Researcher: The target is UPF0235 protein SAMN07250955_101121 from Alphaproteobacteria: MTTGPIEVRAGHVLLHLKVTPKARKAEIGGLISDAQGRPRLVVKVTAPPDQGKANAAVLAALAARLGLAISRLELVRGTTAREKTVEIEAEPQLIATALGLDVE

The starting binder is a nanobody, numbered sequentially along its chain: EVQLLESGGGLVQPGGSLRLSCAASGRTFSKYSIGWFRQAPGKGREFVATILRLSGTTYYGDSVKGRFTISRDNSKNTAYLQMNSLRAEDTAVYYCAARNPSGWDYDDESSYAYWGQGTQVTVSS

Computed backbone of the complex, before any changes:
């Protein structure tokens, strides 16, 4: 069983991310622990940091990977420019399967 | 786009309560997460509270947590801020704002695209 970056809430899911801007290639995958020990899904985007462009690129990449309309995702929090949380209106199993995470 | 109008401000004694309203134009209200910010004289805008559009999950600034409650009623196109146990340091102009869907953090004012004109709250003994 993998304790993933997925936090289930009533009616929605929170997905905790570690974002790498200015990457050579856009990519979703890999896990890293933050300072509080929470696993975060690594999301690499080619967009530069410090602008809404990186945030928009992250949401677009996740929406595409999950097969969801972007309106079902919203950026909730980034305590730093690279540690972000996205709210997703979708079933936890759909998200886990699409991201290649083990579910038990 | 959405237009926002705050109401409910006024003068109140310490320990008192006020309820602010944020009335929104039209059918687009439910598309926006709504936040409240405040600005005291000589200070920048401070995050007060937000309510997310998808789940209704609420977040609060540390200085108001436990005393203020944000809510919304989509059928009335209105958001509310219930302010209890008011203190002198709560004196400020209070603004409601509608969030840019791809914006920054929920507590960052740059995440908010549309703003009301503000309502004054004064807490004085």
């Amino acid at each position: 069983m993998t304790t993933g970056p997925i936090e289930v809430r009533a009616g929605h899911v929170l997905l905790h991310l570690k974002v790498t801007p200015k990457a050579r290639k856009a990519e979703i995958g890999g896990l890293i622990s933050d300072a509080q020990g929470r696993p975060r899904l690594v999301v690499k985007v080619t967009a530069p940091p410090d602008q809404g462009k990186a945030n928009a690129a992250v949401l677009a990449a996740l929406a595409a990977r999950l097969g969801l309309a972007i309106s079902r995702l919203e950026l909730v929090r980034g305590t730093t420019a690279r540690e972000k949380t996205v709210e997703i209106e979708a079933e936890p199993q759909l998200i886990a399967t699409a991201l290649g995470l083990d579910v038990e | 786009e959405v237009q926002l109008l705050e109401s409910g401000g006024g003068l109140v004694q310490p320990g008192g309560s006020l309820r602010l309203s944020c009335a929104a134009s039209g059918r687009t209200f439910s598309k926006y997460s709504i936040g409240w910010f405040r600005q005291a004289p000589g200070k920048g805008r401070e995050f007060v509270a937000t309510i997310l559009r998808l789940s209704g999950t609420t977040y609060y600034g540390d200085s108001v947590k436990g005393r203020f409650t944000i809510s919304r009623d989509n059928s009335k196109n209105t958001a509310y801020l219930q302010m209890n146990s008011l203190r002198a340091e709560d004196t400020a102009v209070y603004y409601c704002a509608a969030r840019n869907p791809s914006g920054w953090d929920y507590d960052d004012e740059s995440s908010y695209a549309y703003w009301g004109q503000g309502t004054q709250v004064t807490v004085s003994s």

Modeller: All structures and binding outcomes here are predictions, with no experimental measurements behind them.

Researcher: The first step makes two replacements in the binder's CDR3, Trp104→Ala and Asp107→Arg. Trp104 only grazes the target's Gln51, Asn55, Leu75, Ala81 and Lys84, and Asp107 grazes its Arg77. I claim the variant and the starting design bind about equally. True or false?

Modeller: False; the variant is predicted to bind better and becomes the running best. Ala104 makes a backbone hydrogen bond with the target's Gly78, while the binder's Gly103 loses its bond to Asn55. Arg107 sits near the like-charged Arg77, which would normally be unfavorable. Removing the bulky ring may let the loop settle against the target's strand, but neither replacement can be credited alone.

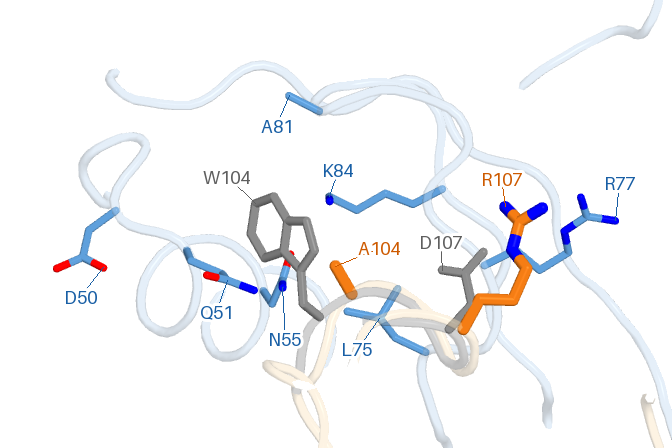
Trp104→Ala and Asp107→Arg near the target's Gln51, Asn55 and Arg77, with old side chains gray, new ones orange and target residues blue. These views use one predicted model apiece and draw its polar contacts as dashes; a bond that most other predictions lack is treated as absent in the text.

Researcher: In CDR2, Leu52 packs against the target's Val76, and Thr57 brushes its His12 and Glu87. Do Leu52→Val and Thr57→Pro hurt binding?

Modeller: Yes, predicted binding is far worse, with no reliable placement of the binder. Valine may fall short of Val76, or proline may distort the loop; the two effects can't be separated.

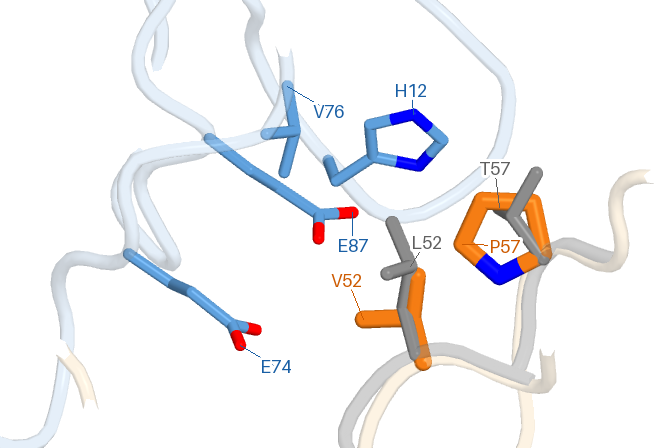
Leu52→Val and Thr57→Pro, overlaid on the earlier pose, with the target's His12, Val76 and Glu87.

Researcher: The binder's Arg53 lies against the target's Glu74, forms a salt bridge with it and hydrogen-bonds to the backbone of Ser71 and Leu73. Tyr106, in CDR3, pairs backbones with Val76 and rests on Val76 and Arg77. Do Arg53→Ile and Tyr106→Leu impair binding?

Modeller: Yes, modelled binding is impaired, and the pose becomes uncertain. Isoleucine can't supply arginine's charge or side-chain hydrogen bonds, and leucine lacks tyrosine's flat ring. Either loss could be responsible.

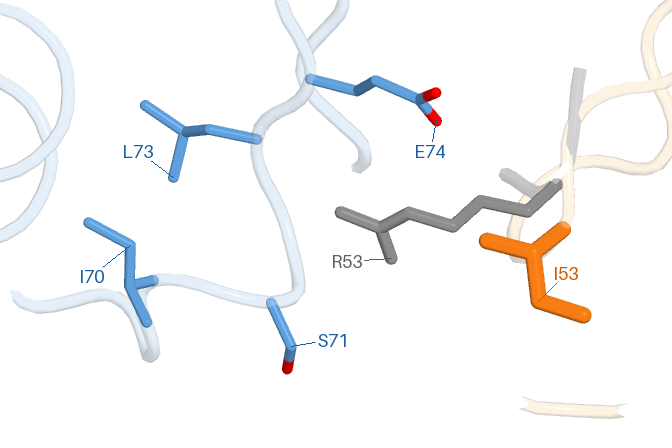
Arg53→Ile beside the target's Ser71, Leu73 and Glu74.

Researcher: The binder's Ala104 bonds through its backbone to the target's Gly78. I claim the Ala104→Val variant binds about as well as the running best. True or false?

Modeller: False; it is predicted to bind worse, and no dependable pose emerges. Valine branches right beside the backbone, which may crowd the close approach to Gly78.

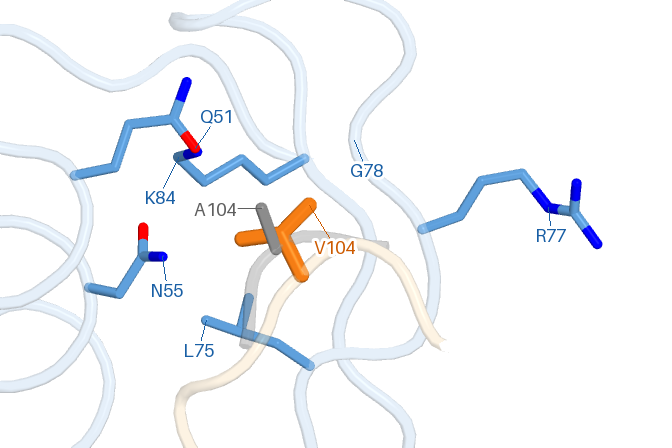
Ala104→Val among the target's Gln51, Asn55, Gly78 and Lys84.

Researcher: Pro101 in CDR3 only skims the target's Leu59, Glu74 and Leu75. Does Pro101→Arg hurt binding?

Modeller: Yes, computed binding drops sharply, and the binder has no settled position. Such light contacts don't explain that. Proline may hold the loop in shape, or a long, charged side chain may not fit.

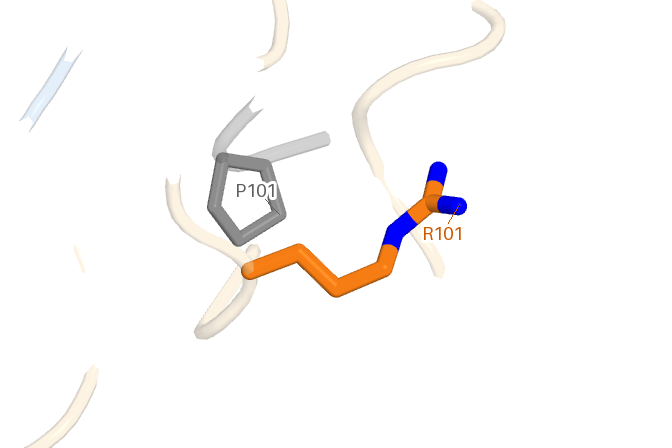
Pro101→Arg, with no target residue close enough to be drawn.

Researcher: The binder's Ser102 lies against Asn55 in the target's helix and hydrogen-bonds to it through its backbone. Does Ser102→Ile impair binding?

Modeller: No, it improves predicted binding, and this variant becomes the running best. Ile102 keeps the backbone bond but shows no new contact, so the contacts leave the gain unexplained. A nonpolar side chain may suit the helix face around Ala56 and Leu59.

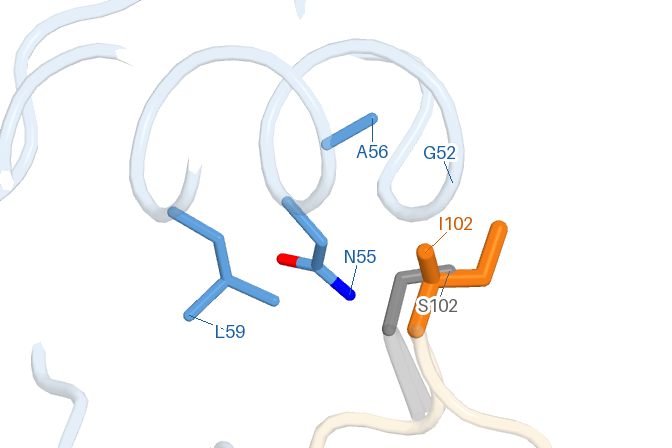
Ser102→Ile beside the target's Gly52, Asn55, Ala56 and Leu59.

Researcher: Ser33 in CDR1 hydrogen-bonds to the target's Glu74, and Tyr59 in CDR2 grazes its Leu14. I claim that with Ser33→Lys and Tyr59→Phe, binding stays about equal. True or false?

Modeller: False; the variant is expected to bind far worse, and its pose is unreliable. Lysine complements glutamate in charge but may be too long for serine's place. A contribution from the lost tyrosine hydroxyl can't be excluded.

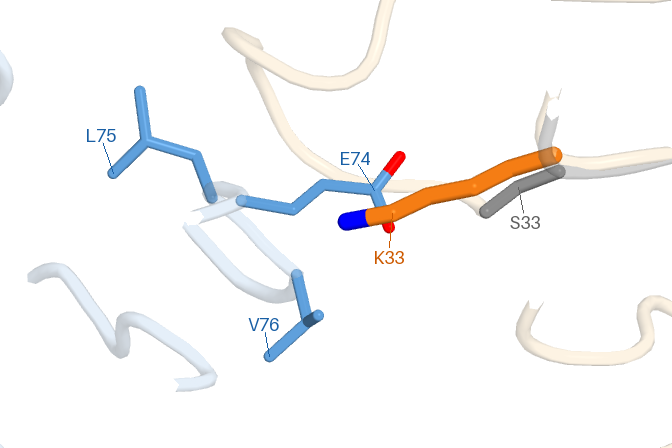
Ser33→Lys, overlaid on the earlier pose, near the target's Glu74, Leu75 and Val76.

Researcher: In CDR3, Arg99 forms a salt bridge with the target's Glu74 and hydrogen-bonds to the backbone of its Leu75. Gly103 just brushes Asn55 and Leu75. Do Arg99→Val and Gly103→Met hurt binding?

Modeller: Yes, predicted binding suffers badly, with no trustworthy pose. Valine can make neither of arginine's polar contacts, and methionine adds bulk where there was no side chain. Either or both may matter.

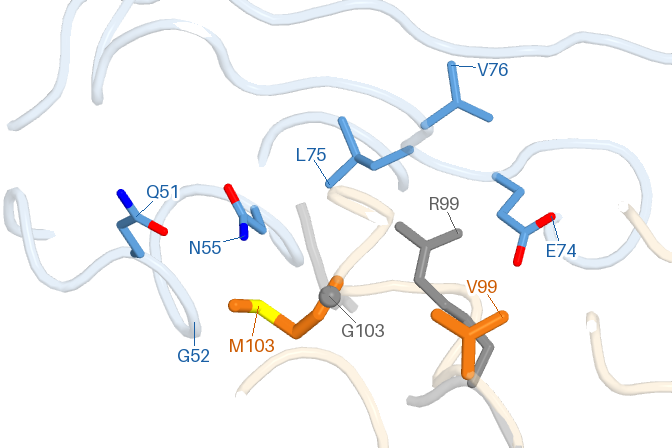
Arg99→Val and Gly103→Met, overlaid on the earlier pose, with the target's Asn55, Glu74 and Leu75.

Researcher: Back to the binder's Ala104, with its backbone bond to the target's Gly78. Does Ala104→Met impair binding?

Modeller: Yes, modelled binding is impaired. Met104 packs against the target's Gln51, but the Gly78 bond disappears. The binder's Ile102 also loses its bond to Asn55, and its Leu54 comes off Arg72. Together with the valine result, this suggests that extra bulk here displaces the loop.

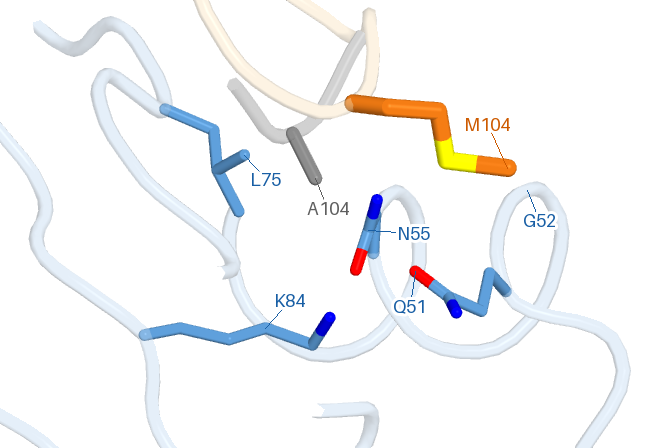
Ala104→Met near the target's Gln51, Gly52, Asn55 and Lys84.

Researcher: Now Ser33→Leu alone, at the binder serine that hydrogen-bonds to the target's Glu74. I claim it binds about as well as the running best. True or false?

Modeller: False; predicted binding is far worse, and the binder can't be placed with confidence. Leucine removes the hydroxyl and puts nonpolar bulk beside a charged group. Both this and the lysine variant fit a need for a small hydrogen-bond donor.

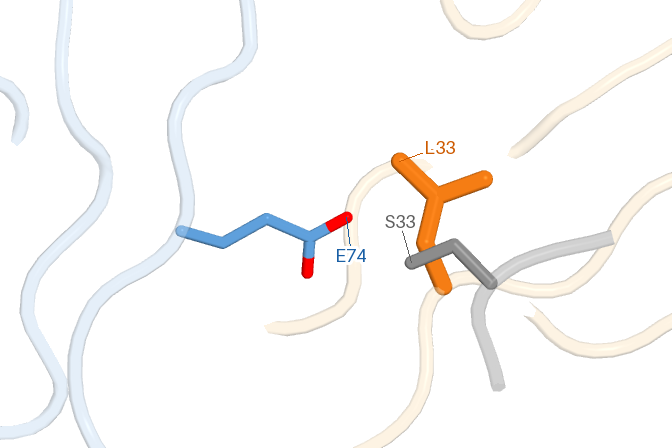
Ser33→Leu next to the target's Glu74.

Researcher: The binder's Tyr106 pairs backbones with the target's Val76 and lies against Val76 and Arg77. Does Tyr106→Phe hurt binding?

Modeller: No, predicted binding is essentially unchanged, and the running best keeps tyrosine. Phe106 preserves both the backbone pairing and the packing, so the hydroxyl appears dispensable.

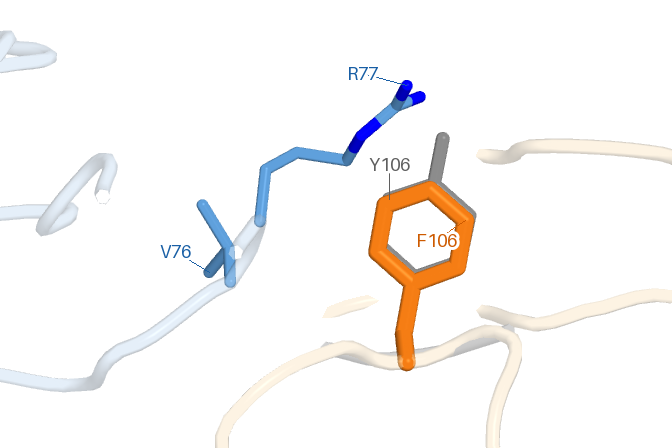
Tyr106→Phe against the target's Val76 and Arg77.

Researcher: Leu54 in CDR2 nestles among the target's Arg72, Leu73, Glu87 and Glu89. Does Leu54→Tyr impair binding?

Modeller: Yes, computed binding is severely impaired, and no convincing pose remains. Leucine probably fits snugly against the carbon portions of these side chains, where a longer, rigid ring would lack room.

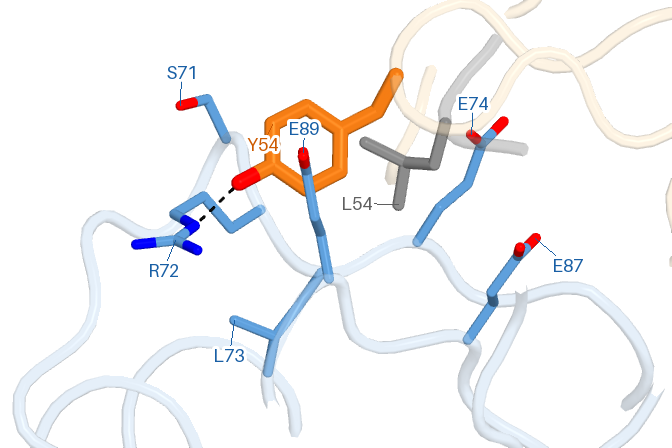
Leu54→Tyr among the target's Arg72, Leu73, Glu87 and Glu89.

Researcher: Asp105 in CDR3 rests on the target's Arg77 and hydrogen-bonds to the backbone of its Gly78. I claim the Asp105→His variant and the running best bind about equally. True or false?

Modeller: False; the variant is predicted to bind worse. His105 packs against Arg77 and Thr79 but loses the Gly78 bond. Elsewhere the binder's Ser55 and Pro101 gain backbone bonds to Glu87 and Leu75, and its Tyr59 meets Val76, while Leu54 leaves Arg72 and Arg107 moves away from Arg77. Those shifts apparently don't make up for losing a carboxylate that accepts a hydrogen bond and complements Arg77.

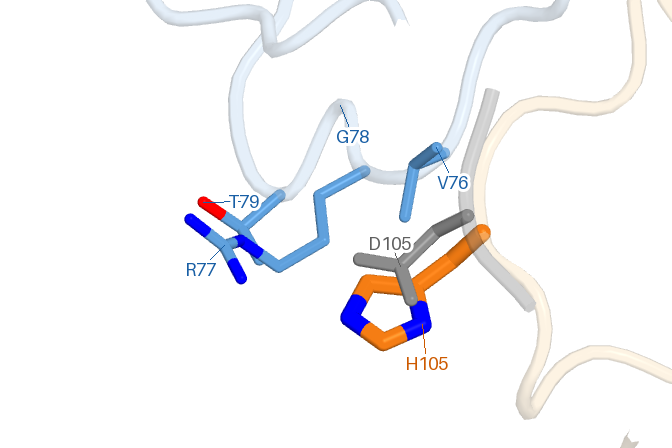
Asp105→His beside the target's Arg77, Gly78 and Thr79.

Researcher: The binder's Gly103 makes only glancing contact with the target's Asn55 and Leu75. Does Gly103→Tyr hurt binding?

Modeller: Yes, predicted binding falls steeply, and the pose is unresolved. The loop may need glycine's small size or its unusual backbone freedom, which a sparse set of contacts wouldn't reveal.

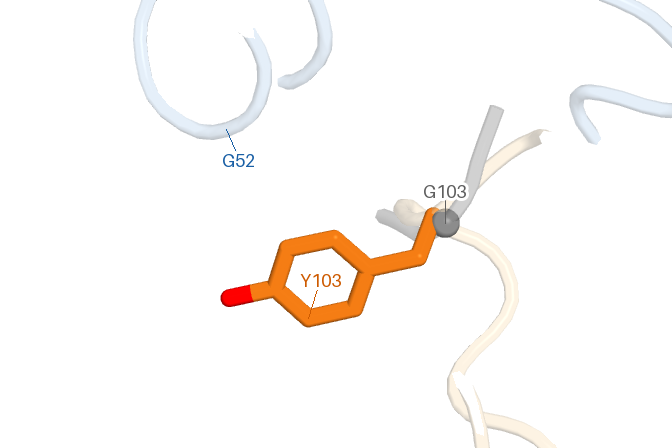
Gly103→Tyr near the target's Gly52.

Researcher: Return to the binder's Tyr106, backbone-paired with the target's Val76 and resting on Val76 and Arg77. Does Tyr106→Asn impair binding?

Modeller: Yes, modelled binding is greatly impaired. Asn106 keeps the backbone pairing but loses the packing. Since phenylalanine is tolerated, the likely requirement is a broad ring covering the valine and the arginine's side chain.

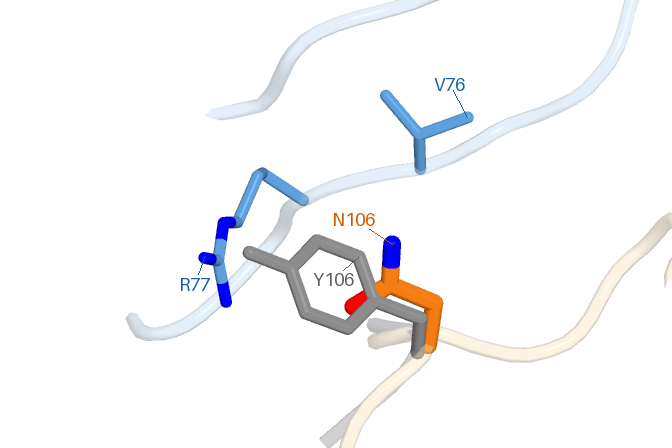
Tyr106→Asn beside the target's Val76 and Arg77.

Researcher: The binder's Arg99 has its salt bridge to the target's Glu74 and its hydrogen bond to the Leu75 backbone. I claim Arg99→Lys leaves binding about equal. True or false?

Modeller: False; the variant is predicted to bind far better and becomes the running best. Lys99 keeps both interactions, and the binder's Pro101 now packs against Glu74 and pairs backbones with Leu75. Lysine's more compact tip may let CDR3 sit closer to the strand without giving up the charge.

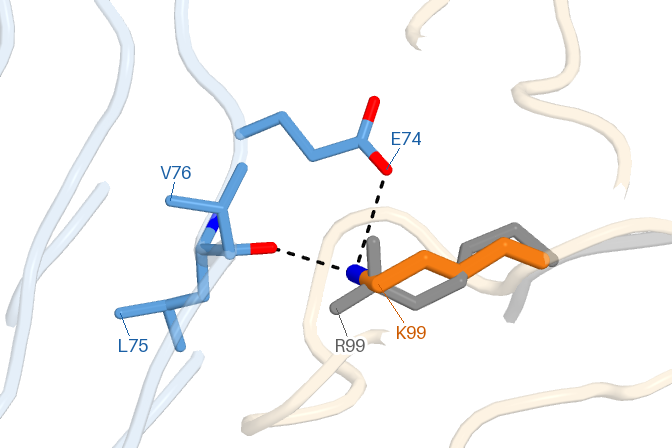
Arg99→Lys with the target's Glu74, Leu75 and Val76.

Researcher: In this running best, the binder's Gly103 just grazes the target's Leu75. Does Gly103→Pro hurt binding?

Modeller: Yes, computed binding is far worse. Pro103 only skims Asn55 and Leu75, and the binder's Asp105 loses its packing on Arg77 and its bond to Gly78. Proline's constrained backbone probably reshapes the loop. The tyrosine and methionine variants are also consistent with a need for glycine here.

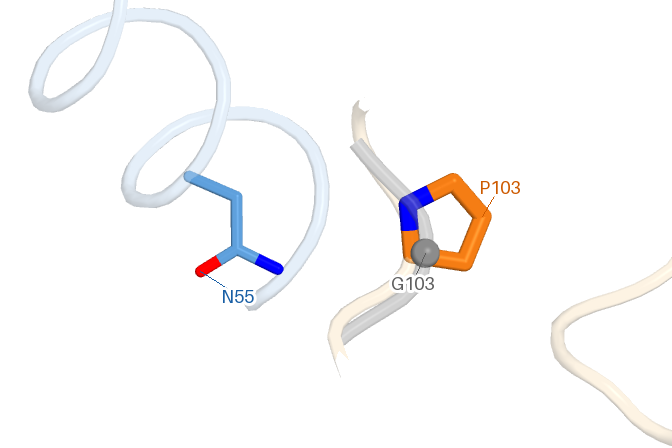
Gly103→Pro near the target's Asn55.

Researcher: The binder's Ile102 now packs against the target's Gly52 and Ala56, with its backbone bonded to Asn55. Does Ile102→Val impair binding?

Modeller: No; predicted binding is left intact, and the running best keeps isoleucine. Val102 loses touch with Gly52 but retains the Ala56 contact and the Asn55 bond. A smaller branched, nonpolar side chain seems sufficient.

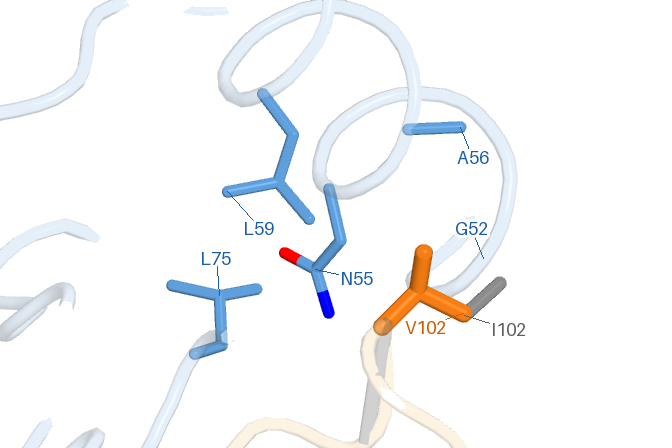
Ile102→Val beside the target's Gly52, Asn55 and Ala56.

Researcher: The binder's Asp105 now forms a salt bridge with the target's Arg77, besides resting on it and bonding to the Gly78 backbone. I claim the Asp105→Gly variant and the running best bind about equally. True or false?

Modeller: False; it is predicted to bind far worse. Gly105 gives up all of that and merely brushes Val76 and Arg77. The binder's Tyr106 gains a hydrogen bond to Arg77 but slips off Val76, its Pro101 stops packing against Glu74, and its Arg107 shifts away from Arg77. As with histidine, removing the carboxylate seems to loosen an anchor for the loop.

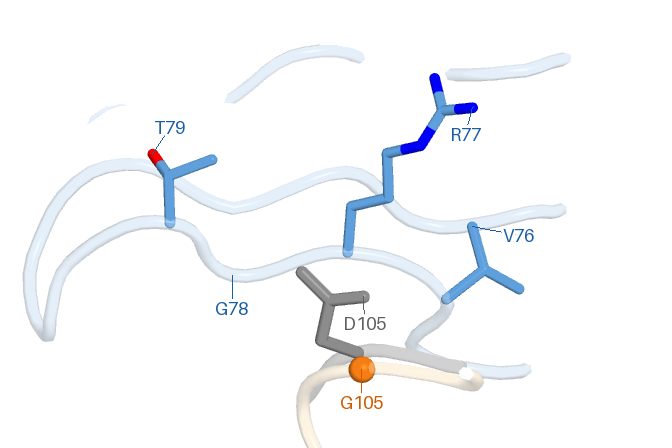
Asp105→Gly near the target's Val76, Arg77 and Gly78.

Researcher: Which design is best overall?

Modeller: The one carrying Trp104→Ala, Asp107→Arg, Ser102→Ile and Arg99→Lys. It is predicted to bind far better than the start, with a confidently modelled interface: EVQLLESGGGLVQPGGSLRLSCAASGRTFSKYSIGWFRQAPGKGREFVATILRLSGTTYYGDSVKGRFTISRDNSKNTAYLQMNSLRAEDTAVYYCAAKNPIGADYRDESSYAYWGQGTQVTVSS

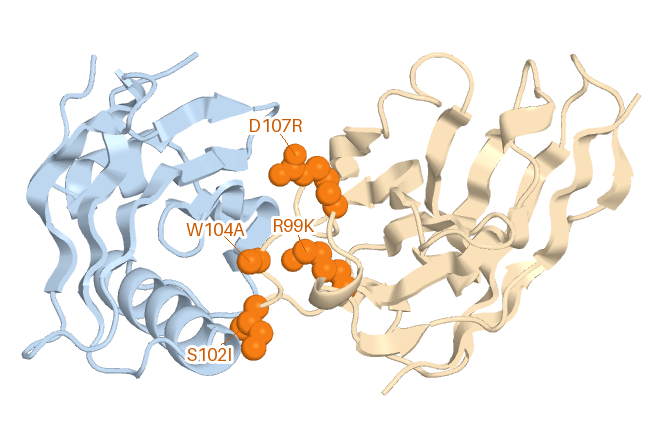
The final complex, with the target pale blue, the binder pale orange and side chains that differ from the start as orange spheres.

Researcher: What does this target want from a binder?

Modeller: The predictions favor a binder that follows the target's strand from Leu73 to Gly78, making backbone hydrogen bonds from CDR3 positions 101, 104 and 106. The target's Glu74 is the polar hub, met by the binder's Ser33, Arg53 and Lys99, with lysine preferred to arginine at 99. The target's Arg77 is best served by aspartate at 105 and an aromatic ring at 106, which also covers Val76. Arg107 is carried along, but its own value is untested.

Toward the target's helix, the predictions favor isoleucine or valine at 102. In CDR2 they retain Leu52 against Val76, Leu54 between Arg72 and Glu87, and Ser55 bonded to Glu87.

They favor keeping Pro101, Gly103 and a small residue at 104, probably for the loop's shape and fit. They argue against added bulk at 33, 54, 103 or 104, proline at 103, a small polar residue at 106, and removing the charged partners of Glu74 and Arg77.